User: My target is a BRO family protein from Clostridium, perhaps only one domain of it, with this sequence: MKNNLLTKMTEFEGQKVEIIIEENVLFELYSTGMALGYIKKNNIGKIYPQKDRIDKIIKNAEITPCVHGVHTYLTEDMLYDFMLESRTEKCKKFIN
The binder is a 91-residue minibinder, and it starts as: SSKEVFKNLVDQLEAIVDDDSIDDEEFARRIYRFITDAARFLKKNSKKFPLKYRVILGFFMLHVFGAFLKDPYDRKAFRKIVDKYQEIAKQ

Predicted starting complex, target first:
Amino acid sequence: MKNNLLTKMTEFEGQKVEIIIEENVLFELYSTGMALGYIKKNNIGKIYPQKDRIDKIIKNAEITPCVHGVHTYLTEDMLYDFMLESRTEKCKKFIN
Amino acid sequence: SSKEVFKNLVDQLEAIVDDDSIDDEEFARRIYRFITDAARFLKKNSKKFPLKYRVILGFFMLHVFGAFLKDPYDRKAFRKIVDKYQEIAKQ
């Protein structure tokens, strides 16, 4: 456990979003993707992230997420880039 | 101030949601433009804000983007977001 890190778990639409609050606000990539609806269910109804879809958005937006331990995080700049790319991929008909 | 920026963004969303004169396609287009402009603005400017408002603004945008990605025509969902964040803005 890192002594200088403040980790906060908050809920958004029933999904927990992990935040690290230091000098920067960091949003955990896959819980953020789940909060945006990039979810799938297994046979028993357990919900987990659509990692292939989330990773494709990251690649298309040319984001290099921050790796911290076993988790992957977005800065605020990266969060907004991820959102802008998600908007484009999902709703292309509004671009014009 | 950062509080005024937050209030202004919520007010902009409220103005779209309150406009009964626009059809569903124009509504969706205005939400799309709002989320695009707001995300670009916050990407450029959020580092200037206290951490409290950087977190609040991040979750505000997650709510709006999430609702848009789910159903850009669901005016009631956007109304709920407006009501929630106007209440937060009073504090």
How does it sit?

Model: The binder lays helices 2 and 3 against the target. In the middle, its L62 nestles among the target's F12, L36 and M83, while F59 meets T10, V17 and I19. Charged pairs flank this greasy core: binder K43 with target D77 and D81, and binder R54 with target E76. Toward the target's C-terminal end, binder Y32 and F68 reach R87, C91 and F94. The structures and the binding outcomes I describe are all computed; none comes from an experiment.

User: Take G66 on helix 3. What does G66->L do?

Model: G66 makes only slight contact with the target's L36. The substitution is predicted to weaken binding, so the starting design remains the current lead. L66 does gain contact with F12 and L36, so the contacts alone don't explain the loss; the added bulk may crowd a tight spot.

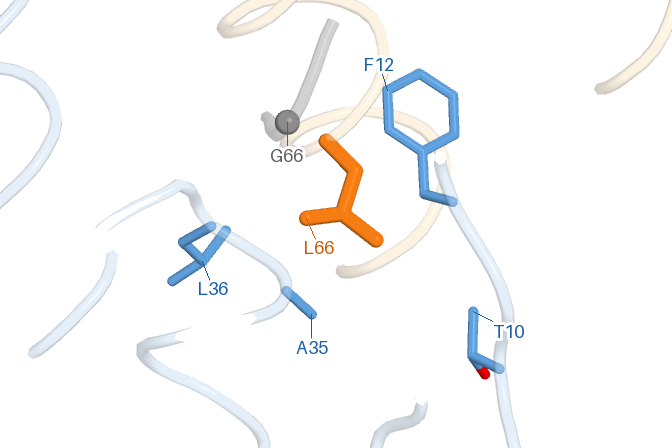
Close-up of G66->L, with the old side chain in gray, the new one in orange and target residues T10, F12, A35 and L36 in blue. In every panel, a dashed line is a polar contact in that particular model; the description keeps to bonds found in a majority of the models.

User: And a double mutant, K43->H on helix 2 with Y73->V in the loop after helix 3?

Model: K43 pairs its charge with target D81 and also touches D77 and Y80, while Y73 hydrogen-bonds to target K93. The predicted effect of the pair is negative, and the current lead stands. H43 keeps D77 and Y80 but has only a hydrogen bond to D81, V73 touches nothing lasting, and binder T36 loses its hydrogen bond to R87. Histidine's weaker positive charge may matter, though the pair can't show which substitution costs more.

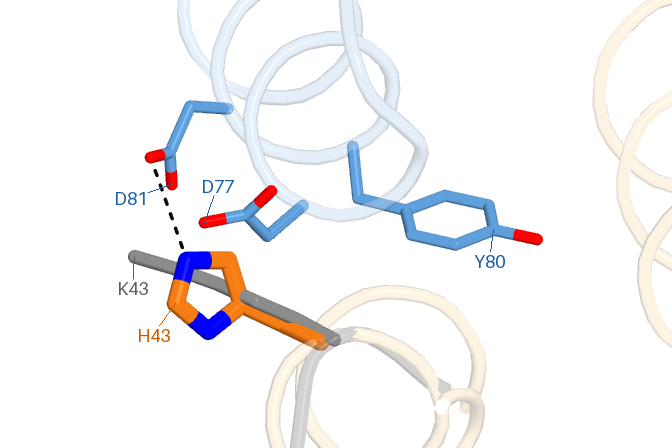
Close-up of K43->H beside target residues D77, Y80 and D81.

User: What about F68->R, further along helix 3?

Model: F68 lies against the target's C91 and F94. This mutant is predicted to bind about as well as the current lead, which is kept. R68 gives up both residues, rests on R87 and hydrogen-bonds to that residue's backbone. The new polar contact perhaps makes up for the lost greasy one.

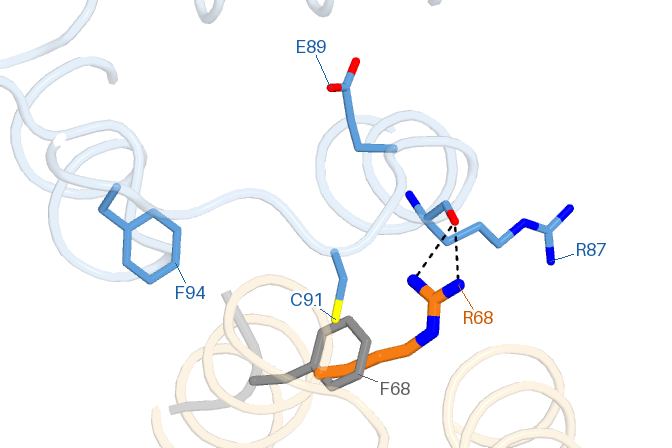
Close-up of F68->R near target residues R87, E89, C91 and F94.

User: Next, A28->K on helix 2 together with V55->A on helix 3?

Model: A28 touches target F94, and V55 touches target V25. Together the substitutions are predicted to weaken binding, and the current lead is unchanged. K28 and A55 still reach the same two residues, but binder Y32, F68 and P72 all lose F94. Alanine offers less greasy surface than valine, which may contribute, but the two effects can't be separated here.

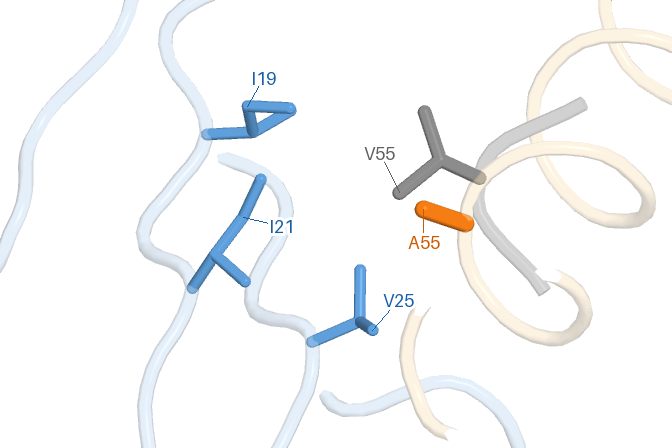
Close-up of V55->A with target residues I19, I21 and V25.

User: L62 looks central. Does L62->F fill the space better?

Model: L62 contacts the target's F12, L36 and M83. Phenylalanine here is predicted to weaken binding, so leucine stays in the current lead. F62 reaches V17, T32 and A35 as well as F12 and L36, but loses M83, and the neighbouring F59 loses V17. The larger ring probably fits this already filled pocket less well.

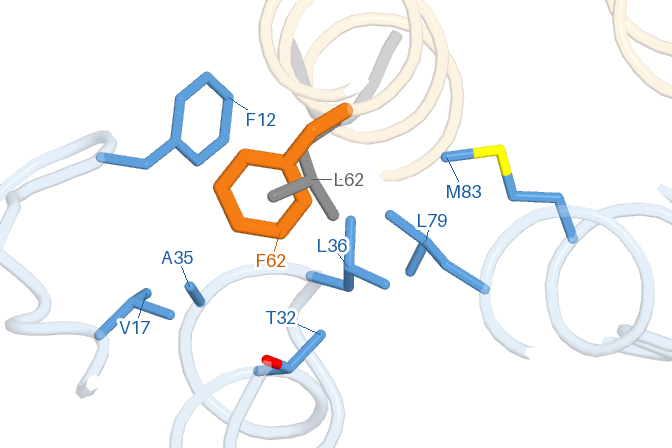
Close-up of L62->F among target residues F12, V17, T32, A35, L36, L79 and M83.

User: Back to position 66, with a smaller side chain: G66->V?

Model: The glycine again has just its slight contact with target L36. The predicted effect is negative, and G66 is retained. V66 touches F12 and L36, just as leucine does at this position. Two greasy side chains of different size both gain contact and both lose ground, which fits the idea that this spot has little room for a side chain.

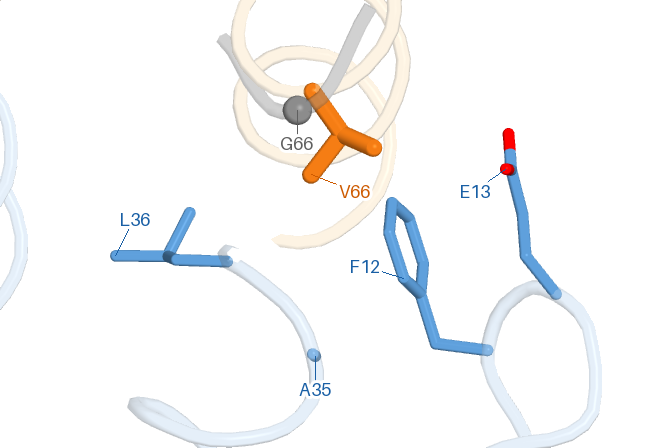
Close-up of G66->V with target residues F12, E13, A35 and L36.

User: What if L42->G strips a side chain from helix 2?

Model: L42 rests on the target's Y80. Removing it leaves predicted binding essentially level, and the current lead keeps its leucine. G42 has only a trace of contact with Y80, but binder L57 now touches that tyrosine, which may offset the loss.

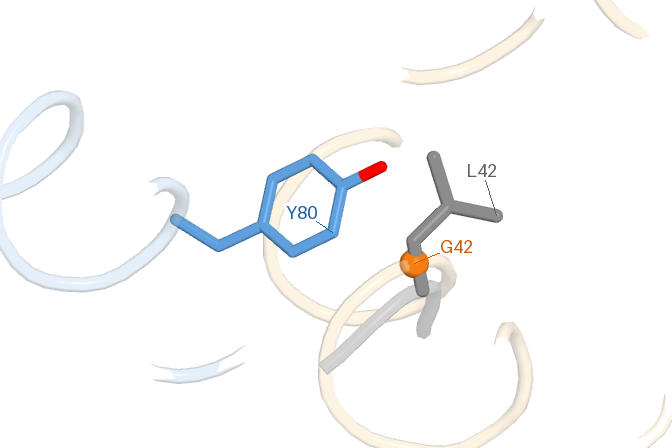
Close-up of L42->G at target residue Y80.

User: H63 is on helix 3. How does H63->R fare?

Model: H63 touches the target's F12. The mutant is predicted to be on a par with the current lead, which doesn't change. R63 leaves F12 and forms a salt bridge with target E13, as opposite charges allow. Elsewhere, binder Y32 and T36 lose their contacts with R87, so the new charge pair may be offset by those losses.

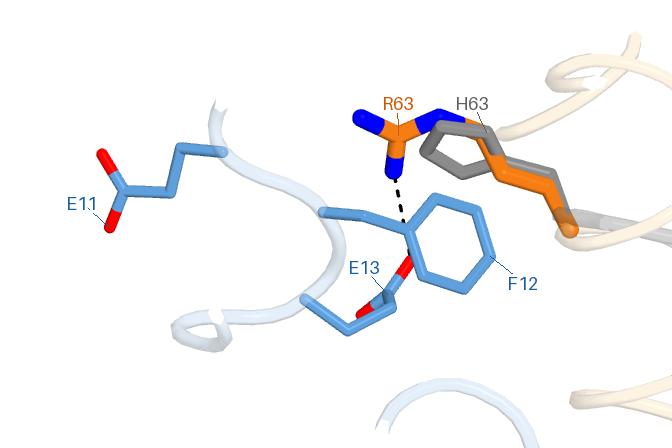
Close-up of H63->R near target residues E11, F12 and E13.

User: Now Y32->D on helix 2 with Y73->E in the loop?

Model: Y32 hydrogen-bonds to target R87 and also touches F94 and I95; Y73 hydrogen-bonds to target K93. This pair is predicted to strengthen binding, so both substitutions are carried into a new current lead. D32 forms a salt bridge with R87, while E73 has no lasting contact. Binder F68 now touches R87, and P72 and the backbone of L69 engage K90. An acid facing a basic arginine is a plausible source of the gain, but the two substitutions were never separated.

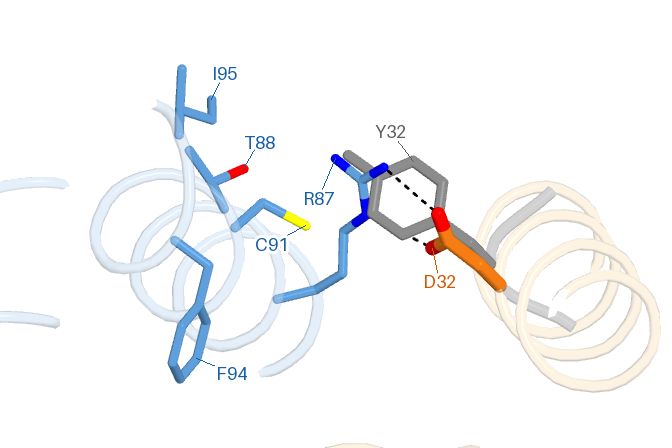
Close-up of Y32->D with target residues R87, T88, C91, F94 and I95.

User: On that background, what do S46->E and L57->F do together?

Model: S46, at the end of helix 2, hydrogen-bonds to target E76, and L57 on helix 3 only grazes Y80. Predicted binding weakens, and neither substitution is kept. E46 contacts E76 and D77 and hydrogen-bonds to the backbone of D77, but its negative charge sits close to both acids. That repulsion is a likely cost. F57 still only grazes Y80, though its share of the result is unknown.

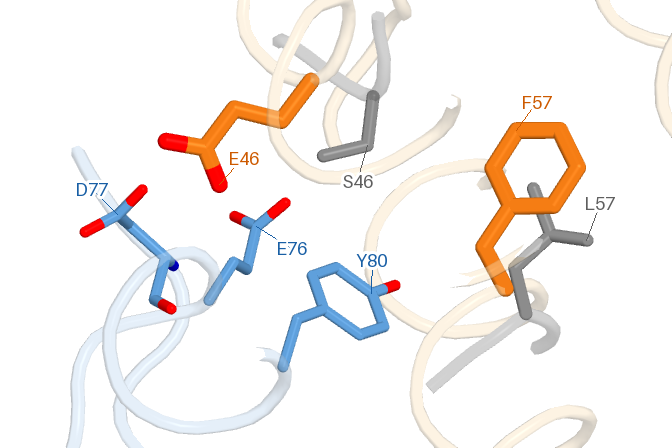
Close-up of S46->E and L57->F with target residues E76, D77 and Y80.

User: Position 63 again, this time H63->F?

Model: In the current lead, H63 still touches target F12. Phenylalanine is predicted to strengthen binding, so F63 joins D32 and E73 in the new current lead. It spreads over T10, E11, F12 and Q15, and nearby L51 and L62 pick up contacts with I21, N24 and A35. A larger, greasier aromatic ring probably suits the surface around F12 better than histidine.

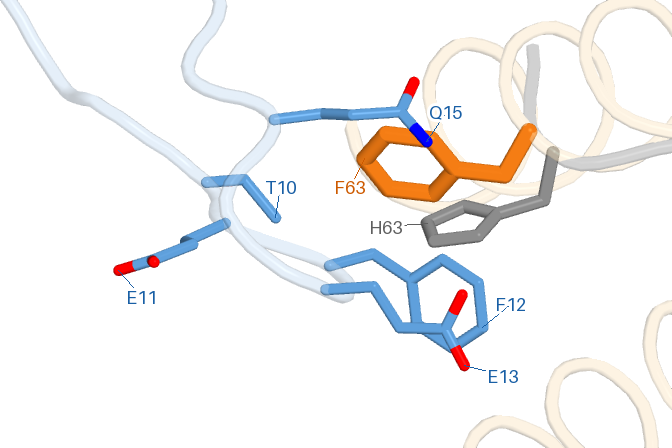
Close-up of H63->F over target residues T10, E11, F12, E13 and Q15.

User: What about P50->E, in the loop before helix 3?

Model: P50 has no lasting contact with the target. The mutant is predicted to match the current lead, which is kept. E50 makes no contact either; L51 loses V25 and L62 loses V17, evidently at little cost. A side chain this far from the target would be expected to matter little.

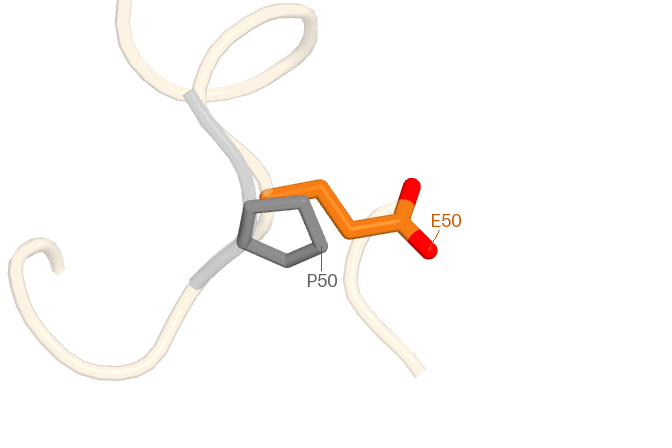
Close-up of P50->E, where no target residue is close enough to be drawn.

User: And I81->V on helix 4?

Model: I81 touches the target's F12. There is no clear predicted change, and the current lead keeps its isoleucine. V81 holds on to F12, although F63 loses Q15. The two side chains are similar in size and equally greasy, which likely explains the tie.

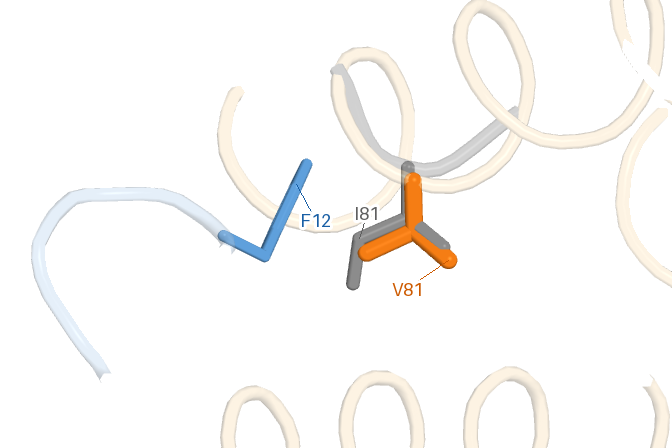
Close-up of I81->V at target residue F12.

User: Could a polar residue work at 65, as in F65->Q?

Model: F65, on helix 3, lies against the target's M83 and L84. The substitution is predicted to weaken binding, and F65 stays. Q65 actually gains hydrogen bonds, to S86 and to the backbone of M83, and touches L36 and R87. These seem not to repay the loss of a greasy aromatic ring beside M83 and L84.

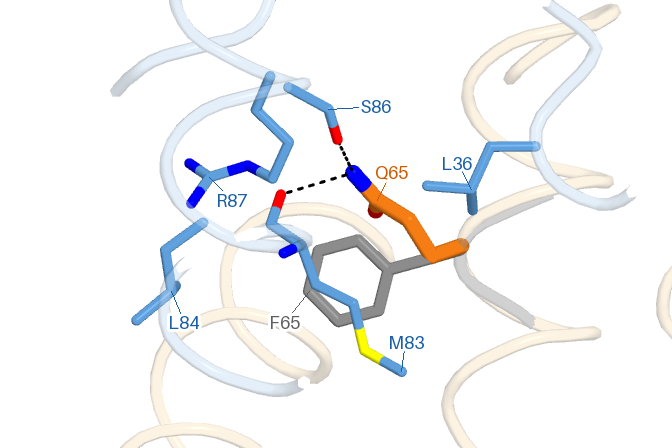
Close-up of F65->Q with target residues L36, M83, L84, S86 and R87.

User: Next, D37->K on helix 2 combined with P50->E?

Model: Neither D37 nor P50 has a lasting target contact. The pair is predicted to perform like the current lead, which is left as it was. K37 and E50 don't reach the target either. F59 gains M9, while L51 loses V25 and F63 loses Q15. Both sites seem to lie outside the working interface.

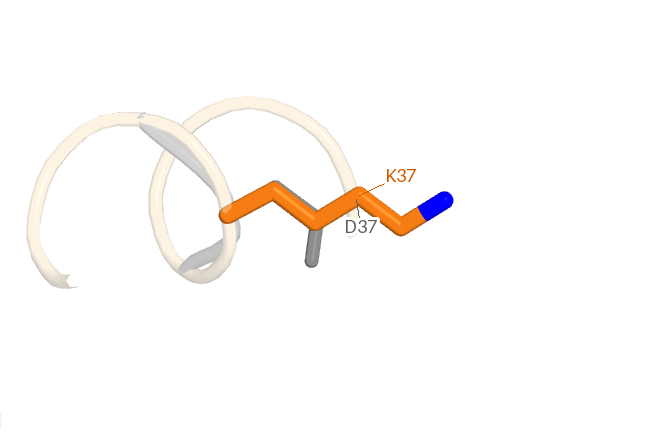
Close-up of D37->K, where no target residue is close enough to be drawn.

User: What about L51->R and F59->H, both on helix 3?

Model: L51 touches the target's I21, N24 and V25; F59 sits among T10, V17, I19 and F27. The predicted effect is negative, so the current lead holds. R51 reaches E22 and E23 and hydrogen-bonds to the backbone of E22, but H59 keeps only faint contact with T10, I19 and F27. Binder R54 and F63 lose contacts too. Swapping a greasy ring for a more polar one may hurt at 59, yet the pair leaves the blame unassigned.

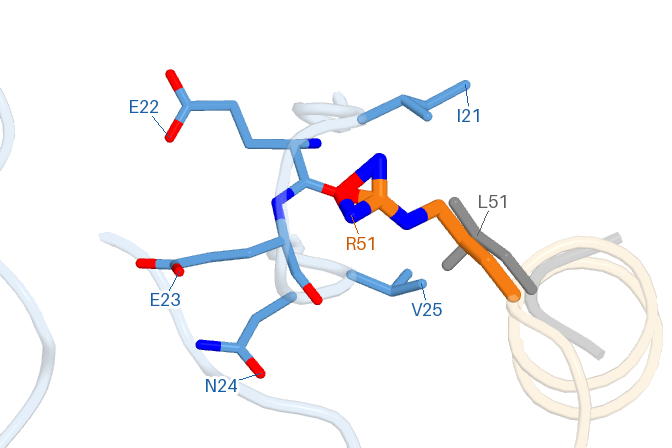
Close-up of L51->R with target residues I21, E22, E23, N24 and V25.

User: And K43->I, by itself?

Model: K43 touches D77 and Y80 and forms a salt bridge with D81. Isoleucine is predicted to weaken binding, and lysine remains in the current lead. I43 retains only Y80. An uncharged side chain can't pair with the acids, which is probably the main cost.

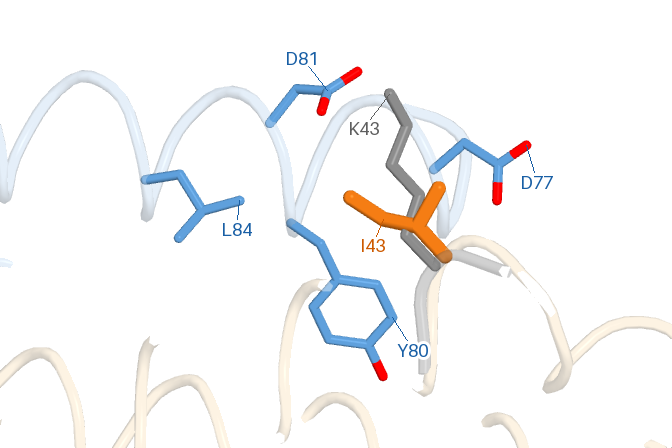
Close-up of K43->I with target residues D77, Y80, D81 and L84.

User: Finally for helix 3, G58->V with F63->Y?

Model: G58 lightly touches the target's F27, L79 and Y80, and F63 covers T10, E11, F12 and Q15. Together they are predicted to weaken binding, and the current lead is unchanged. V58 contacts its three neighbours more fully, but Y63 keeps only F12. Tyrosine's added polar group may suit this surface less well, though bulk at 58 could equally be responsible.

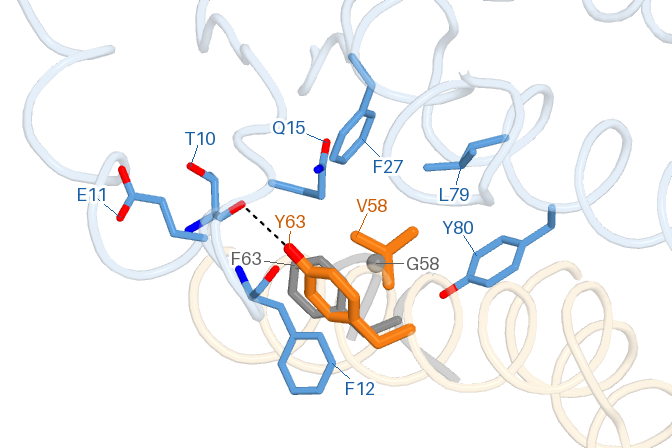
Close-up of G58->V and F63->Y with target residues T10, E11, F12, Q15, F27, L79 and Y80.

User: So which design comes out best overall?

Model: The one carrying Y32->D, Y73->E and H63->F, which is predicted to bind far better than the start. Its sequence is: SSKEVFKNLVDQLEAIVDDDSIDDEEFARRIDRFITDAARFLKKNSKKFPLKYRVILGFFMLFVFGAFLKDPEDRKAFRKIVDKYQEIAKQ

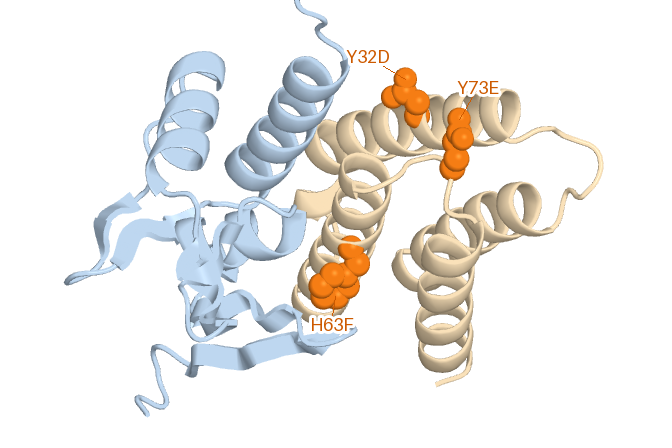
The whole final complex, with the target in pale blue, the binder in pale orange and the side chains that differ from the start as orange spheres.

User: What does this target want from a binder?

Model: The predictions favor a greasy core on helix 3, bordered by well-placed charges. Position 62 favors leucine over phenylalanine. Position 65 favors phenylalanine over glutamine, even though glutamine gains hydrogen bonds. At 63, phenylalanine beats histidine, while arginine only ties with it; tyrosine remains unsettled because it came with G58->V. Greasy residues at 51 and 59 look sensible, but they were only changed together.

Position 43 wants lysine, facing D77 and D81, since both histidine and isoleucine fare worse. An acid at 32, opposite R87, looks promising, though it arrived with Y73->E. An acid at 46, close to E76 and D77, is best avoided, with the caution that it was paired with L57->F.

Keep glycine at 66: both larger side chains are predicted to hurt despite their extra contacts. More contact is not automatically better. Positions 42, 50, 68 and 81 tolerated the substitutions tried, so they offer some freedom for other design needs.